Interviewer: How does a binder cover exposed hydrophobic side chains while also accommodating the charged and polar groups around them? That is the problem posed by this mostly helical site on ATP synthase subunit delta from Bacillota.

The target sequence is: MIPEVVYSKYSQAMFDIATEQQKLDEYGRELKSVRDTLRENPELRKFLAHPLVPQAAKKDTIRQVFADVLSPIVCQFLYVMVDRRREAAIAEAIEGFIDLSRAAQNIDIAKIRVVKPLSAEEEAKLVASLESMTGKKIEPLYYTDPSIIGGVVIQIGDQVIDGSLLRQLRNMKHSLLNVNVTNEVTDEK

The starting minibinder, 67 residues long, is: SKMRERVLKRALRLLQQAKENPEYAPYFLSLFRGDDFKKRLSKYLSSEQIDKIIEELEEIVEKYENQ

Computed backbone of the complex, before any changes:
């Protein structure tokens, strides 16, 4: 395990640049591609960490392997880490960037599929409920889908809340458990 | 296309590095055989082109290990 002090300033620097350019998502995807390539290719990781491979050869290899997937600034970030002899910590620096990015984007996108458009009042109440439930700011994206049973489907990250499923479960009798479930009806999802 | 030419040129530069530095060849061979990198190359290069590069890397590895 590589100590945080080795990689943290590189994570922070890349995060600051990505924040200033409003490209946290774009650069995050590119950096994840680098991390994944290194994970799937242990010999490439060994090559980049090899003490006898010249820095120029490491940078040329990075350019040839990754130029088709990386913005110039992300390539430059990797080159700087090689120049500073921190290439063995590239994966950890990427994870540090991802952690900073998640924390800074305490905004979740809620993909909201509805049978018909919501009024402004209905939208505001829905967003407020989602923000209360998640503890995060919610940016809604609305889609109209007349095929939806139950009138609404909400996706936040990987979690899906299906109004049709919720209505179906609520309409069923609570014959199995007749206890303090009123606050947990939405947990039936 | 011009993207196809660029991707081929980059793949050939990795091969050239291995020709100039045979000790790199096992690492690059592993990379070209890897599903992730091979899939990315396959967007632009034929399987025949990729296989030829792999064959040349295999020859370099074999020669290097016999020294």

Designer: Every structure and effect on binding here is a computational judgement of a predicted interface, not a measurement. Each design makes substitutions in the best binder so far, the incumbent, and is compared with it.

Interviewer: In the binder's third helix, D36 hydrogen-bonds to target T37 and sits near target E40. Suppose D36S were present. Would this be a poorer binder?

Designer: No, it is predicted to be a better one, and it becomes the incumbent. S36 rests against E40 and hydrogen-bonds to it. The gain probably comes from replacing repulsion between negative charges with a compatible polar contact.

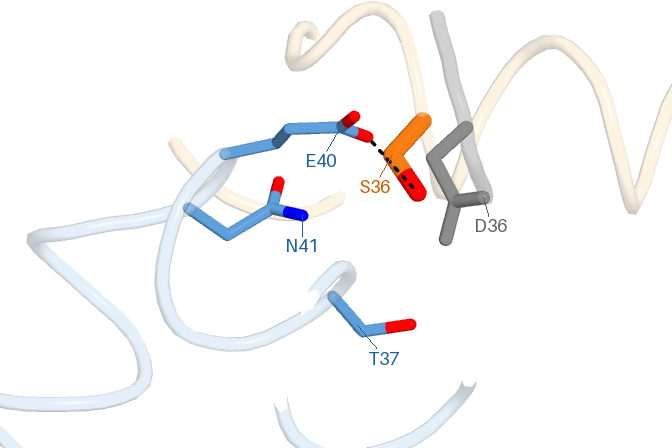
D36S beside target T37, E40 and N41, with the old side chain gray, the new one orange and target residues blue. In every panel, a dashed line is a polar contact in that particular model; a bond that most other predictions lack is treated as absent in the text.

Interviewer: R10, in the binder's first helix, lies against target Q64 and forms a salt bridge with target D68. In what direction, if any, would R10K move binding?

Designer: Sharply downward, in the prediction. No reliable bound arrangement emerges. Lysine keeps the positive charge, so charge alone seems insufficient here.

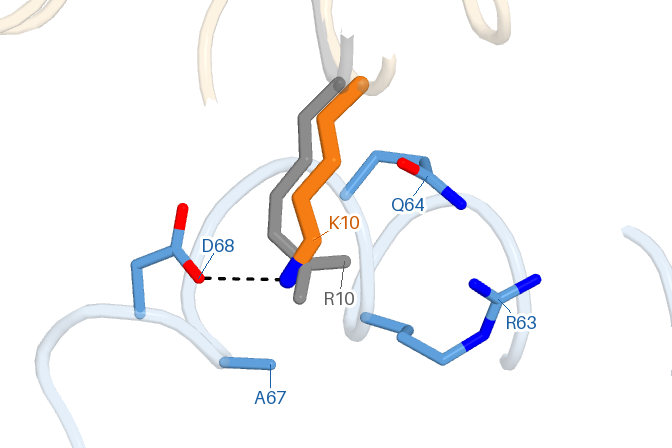
R10K with target R63, Q64, A67 and D68.

Interviewer: G34, in a binder loop, only grazes target N41. What's the verdict on G34S?

Designer: Favourable: modelled binding improves greatly, and G34S joins D36S in the incumbent. S34 hydrogen-bonds to N41. Its hydroxyl plausibly gives that amide a partner, and serine may also make the loop less floppy.

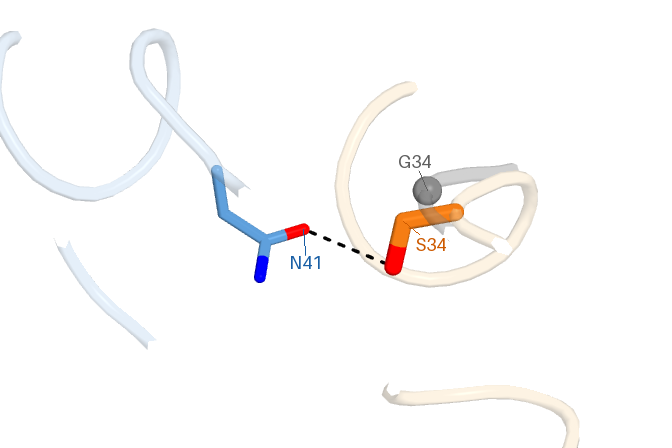
G34S with target N41.

Interviewer: Y27, in the binder's second helix, rests on target E43, K46 and F47. Is Y27G predicted to improve on the incumbent?

Designer: No, it is a large step backward, with no dependable placement on the target. Glycine removes the whole ring, probably costing a broad packing surface and loosening the helix.

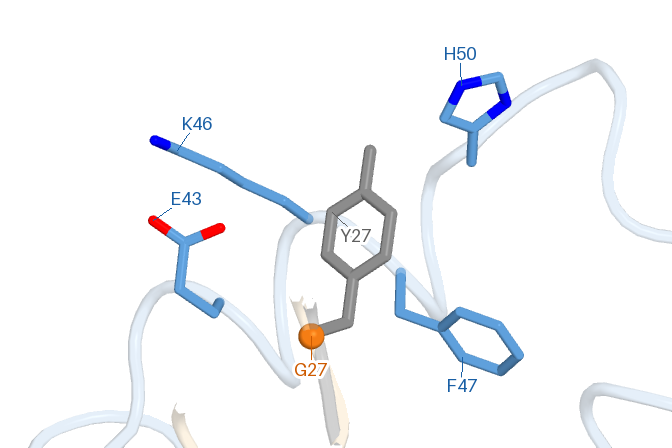
Y27G laid onto the earlier design's pose, with target E43, K46, F47 and H50.

Interviewer: Binder R13, in the first helix, forms a salt bridge with target D60 and touches Q64. Binder Y24, in the second, contacts target F47, V53 and A57. Does R13T with Y24W gain or lose affinity?

Designer: It loses a great deal of predicted affinity. T13 still touches Q64 but lacks the salt bridge, W24 keeps F47 and A57 but misses V53, and binder F28 loses contact with target T61. The larger ring may disturb the fit, but neither substitution can be blamed separately.

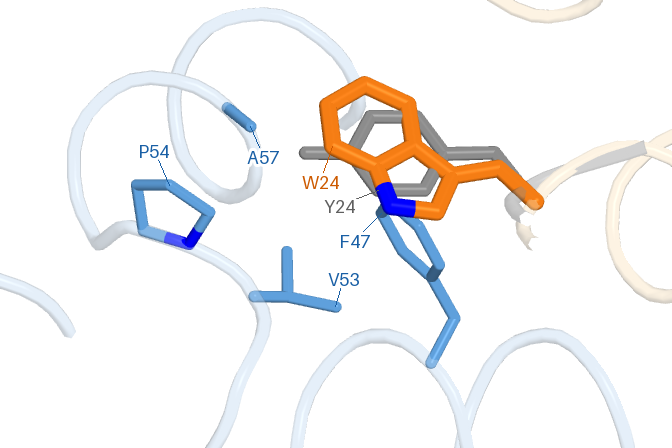
Y24W with target F47, V53, P54 and A57.

Interviewer: Binder R10 now hydrogen-bonds to target Q64 and pairs with D68, close to the target's positive R63. Binder F28, in the second helix, sits against target F47 and T61. After R10D and F28L, does the binder attach better?

Designer: No, it is expected to attach far less well, and its position is uncertain. Aspartate might repel D68, and leucine might fill the ring's space poorly, but this design cannot separate those effects.

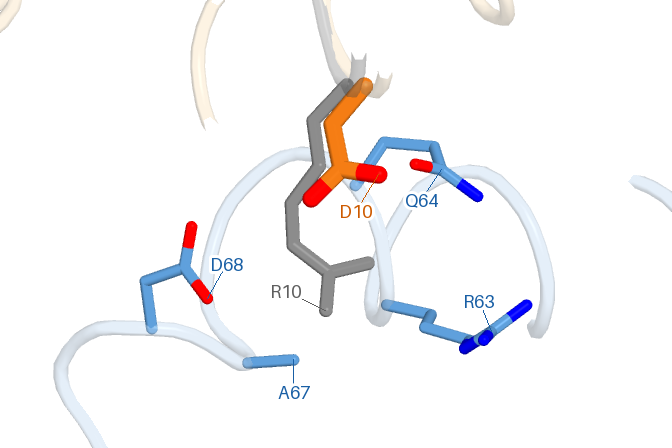
R10D laid onto the earlier design's pose, with target R63, Q64, A67 and D68.

Interviewer: R40, in the binder's third helix, hydrogen-bonds to the backbone of target V65. Suppose R40F were present, along with F28H at the contact with target F47 and T61. Would binding be poorer?

Designer: Yes, far poorer by prediction, with no trustworthy complex to inspect. Phenylalanine's side chain cannot donate that hydrogen bond, and histidine brings polarity to a largely nonpolar contact. Either could be responsible.

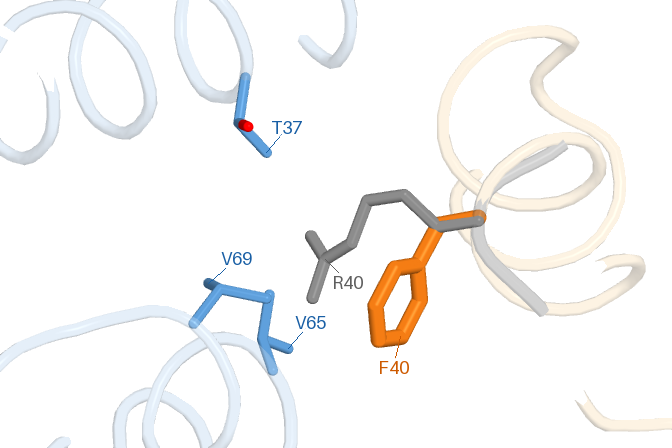
R40F laid onto the earlier design's pose, with target T37, V65 and V69.

Interviewer: Which way would R40Y alone move binding, given arginine's bond to the backbone of target V65?

Designer: Steeply downward, as computed, and the binder finds no convincing position. Tyrosine can donate a hydrogen bond, but its rigid ring probably cannot deliver it where flexible arginine does.

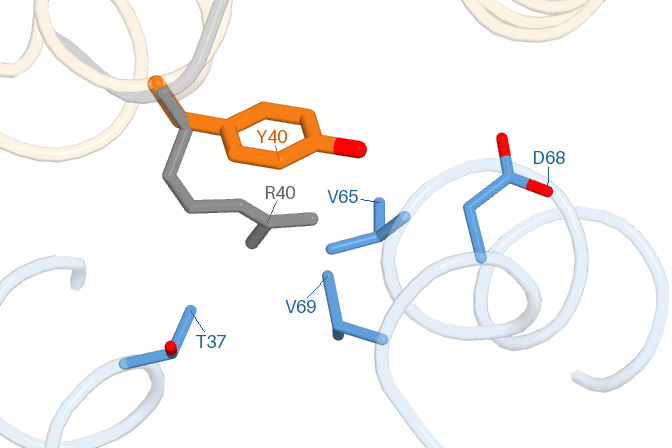
R40Y laid onto the earlier design's pose, with target T37, V65, D68 and V69.

Interviewer: Binder R10 still engages target Q64 and D68. What's the verdict on R10K now that the incumbent carries G34S?

Designer: Unfavourable, with much weaker predicted binding. The complex is again uncertain, so contacts cannot explain why such a conservative substitution costs so much.

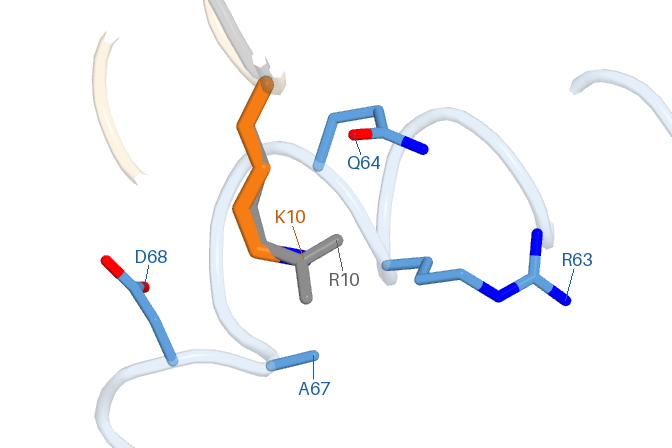
R10K with target R63, Q64, A67 and D68.

Interviewer: S30, in the binder's second helix, touches target E43. Is S30E predicted to be an improvement?

Designer: No, it is a long step backward. There is no reliable geometry to read, but a longer, negative side chain would probably repel or crowd E43.

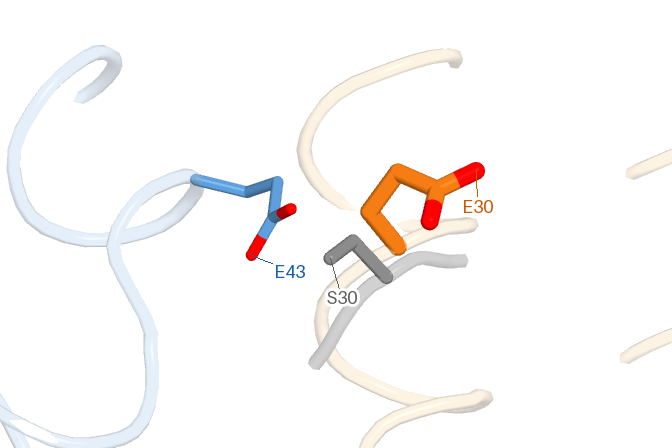
S30E with target E43.

Interviewer: Binder F28 lies against target F47 and T61. Does F28L by itself gain or lose affinity?

Designer: It loses heavily in computed affinity, and no clear binding mode remains. Leucine is still hydrophobic, so the ring's size and flat shape seem to matter. This substitution alone could account for the loss when it is paired with R10D.

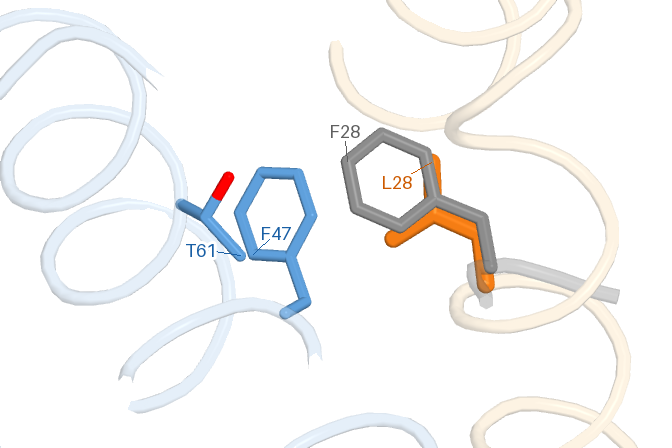
F28L with target F47 and T61.

Interviewer: Binder R10 bonds to target Q64 and D68 near R63, while D35, in the binder's third helix, has no steady target contact. After R10S and D35K, does the binder attach better?

Designer: Yes, it is predicted to attach better, and both substitutions enter the incumbent. S10 keeps the packing and hydrogen bond with Q64 but gives up the salt bridge, and K35 makes no lasting contact. Elsewhere, binder R6 gains contact with target A67, binder Q17 hydrogen-bonds to target T61, and binder L31 reaches target V65. Serine may relieve repulsion from R63 and let the helices settle, but the credit belongs to the pair.

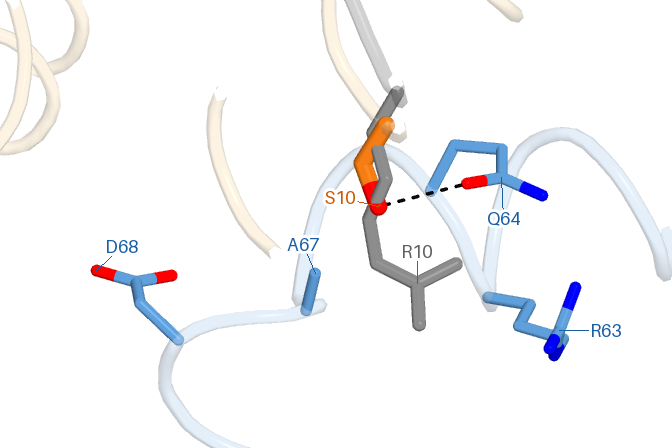
R10S with target R63, Q64, A67 and D68.

Interviewer: In this incumbent, R40 hydrogen-bonds to target T37 and the V65 backbone, and forms a salt bridge with target D68. Suppose R40W were present. Would the binder be poorer?

Designer: Yes, much poorer in the prediction, without a credible docked arrangement. Tryptophan is bulky and uncharged, and probably cannot reproduce that polar network.

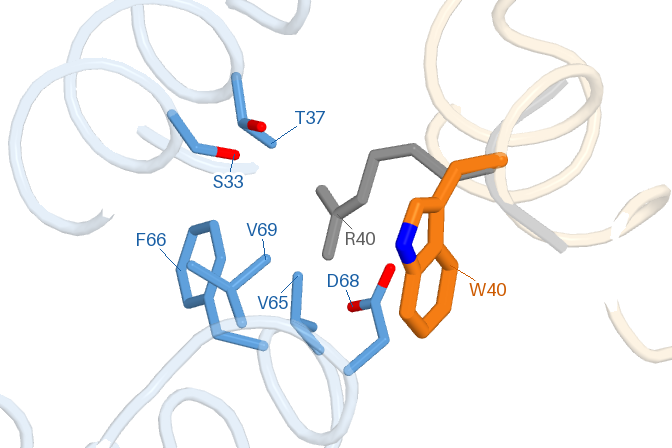
R40W laid onto the earlier design's pose, with target S33, T37, V65, F66, D68 and V69.

Interviewer: Binder Y24 covers target F47, V53 and A57. In what direction, if any, would Y24F move binding?

Designer: Far downward, as modelled, leaving the binder's placement in doubt. Only a hydroxyl is removed, and tyrosine's packing contacts don't explain so large a loss.

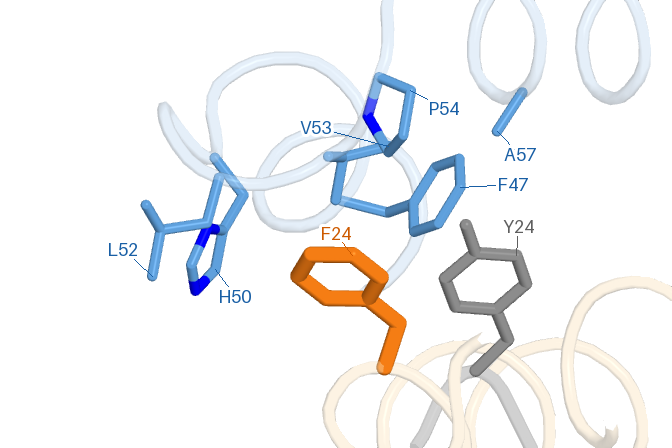
Y24F with target F47, H50, L52, V53, P54 and A57.

Interviewer: Binder R40 links target T37, V65 and D68. What's the verdict on R40L?

Designer: Unfavourable, with far weaker binding expected and no well-defined complex. Leucine suits a helix but lacks arginine's reach, charge and hydrogen-bond donors, which suggests that the trouble here goes beyond aromatic bulk.

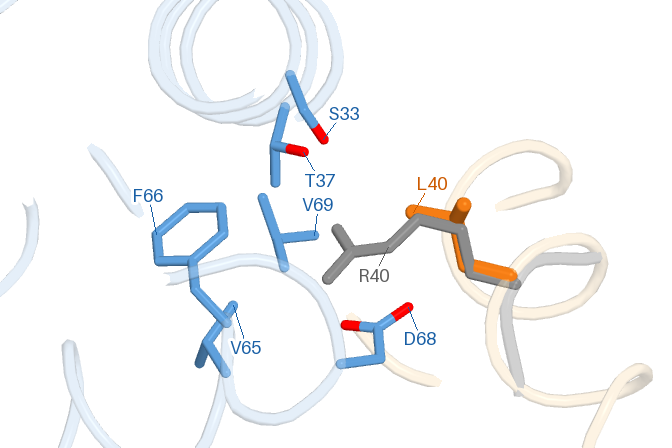
R40L laid onto the earlier design's pose, with target S33, T37, V65, F66, D68 and V69.

Interviewer: Q17, in the binder's first helix, hydrogen-bonds to target T61. Is Q17H predicted to improve on the incumbent?

Designer: No, it is a major step backward, and its contacts cannot be assigned with confidence. Histidine can hydrogen-bond too, but its ring may not meet T61 at the distance and angle that glutamine allows.

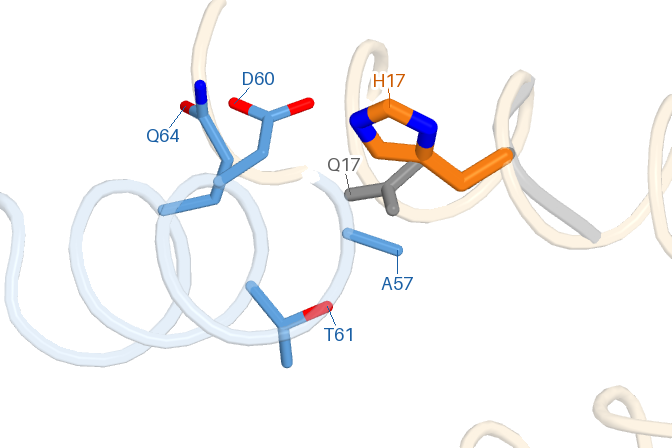
Q17H laid onto the earlier design's pose, with target A57, D60, T61 and Q64.

Interviewer: Binder Y27 lies across target E43, K46 and F47. Does Y27K gain or lose affinity?

Designer: It loses much of its predicted affinity and has no settled orientation. Lysine could in principle pair with E43, but it might repel K46 and, like glycine, offers F47 no aromatic surface.

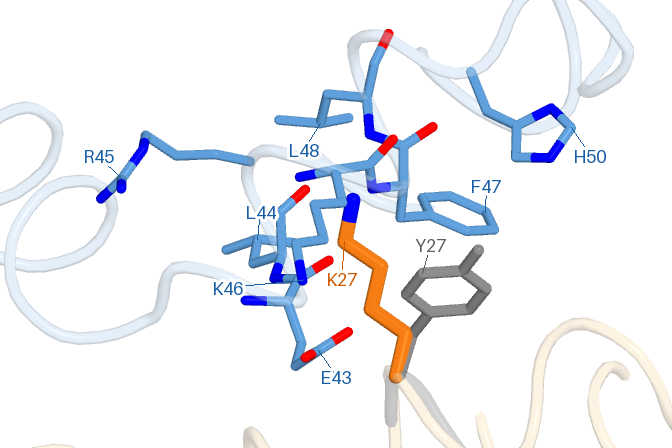
Y27K laid onto the earlier design's pose, with target E43, L44, R45, K46, F47, L48 and H50.

Interviewer: Binder R40 now engages target T37 and D68 as well as V65. After R40Y in this incumbent, does the binder attach better?

Designer: No, it is computed to attach far less well, again without a dependable structure. Tyrosine seems unable to replace arginine's polar contacts in either background.

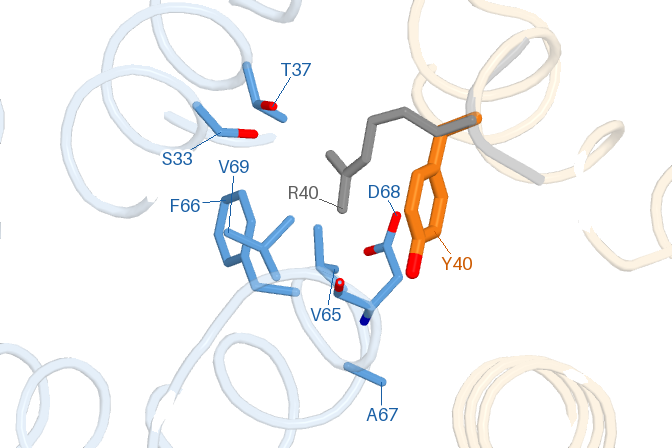
R40Y laid onto the earlier design's pose, with target S33, T37, V65, F66, A67, D68 and V69.

Interviewer: Which design ranks best overall?

Designer: The one carrying R10S, G34S, D35K and D36S, which is predicted to bind far better than the start, with a confidently modelled interface.

Its sequence is: SKMRERVLKSALRLLQQAKENPEYAPYFLSLFRSKSFKKRLSKYLSSEQIDKIIEELEEIVEKYENQ

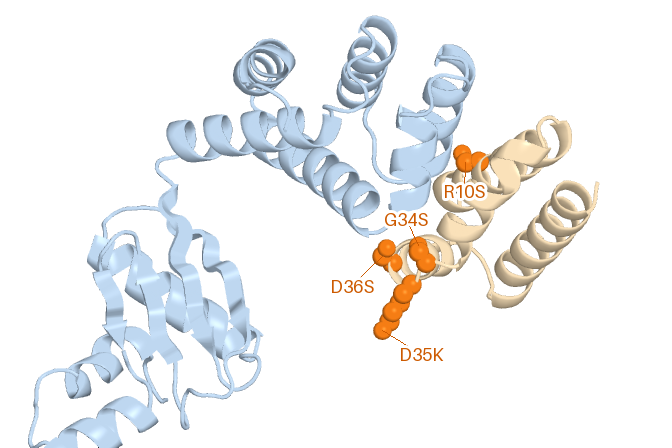
The whole final complex, with the target pale blue, the binder pale orange and side chains that differ from the start as orange spheres.

Interviewer: What does this target want from a binder?

Designer: The predictions favour an aromatic cluster of binder Y24, Y27 and F28 around target F47. Binder L14, L31 and F37 cover target V65, though no substitution tests them. For polar anchors, the predictions favour arginine at binder position 40, reaching target T37, D68 and the V65 backbone, and glutamine at 17, facing target T61. Small hydrogen-bonding side chains suit the edges: binder S34 for target N41, S36 for target E40 and, at least alongside K35, S10 for target Q64.

They argue against acidic side chains facing target E40 or E43, aromatic or aliphatic replacements for binder R40, and removing the rings at binder positions 27 and 28. Chemical resemblance is no safeguard either, since R10K and Y24F both sharply weaken predicted binding.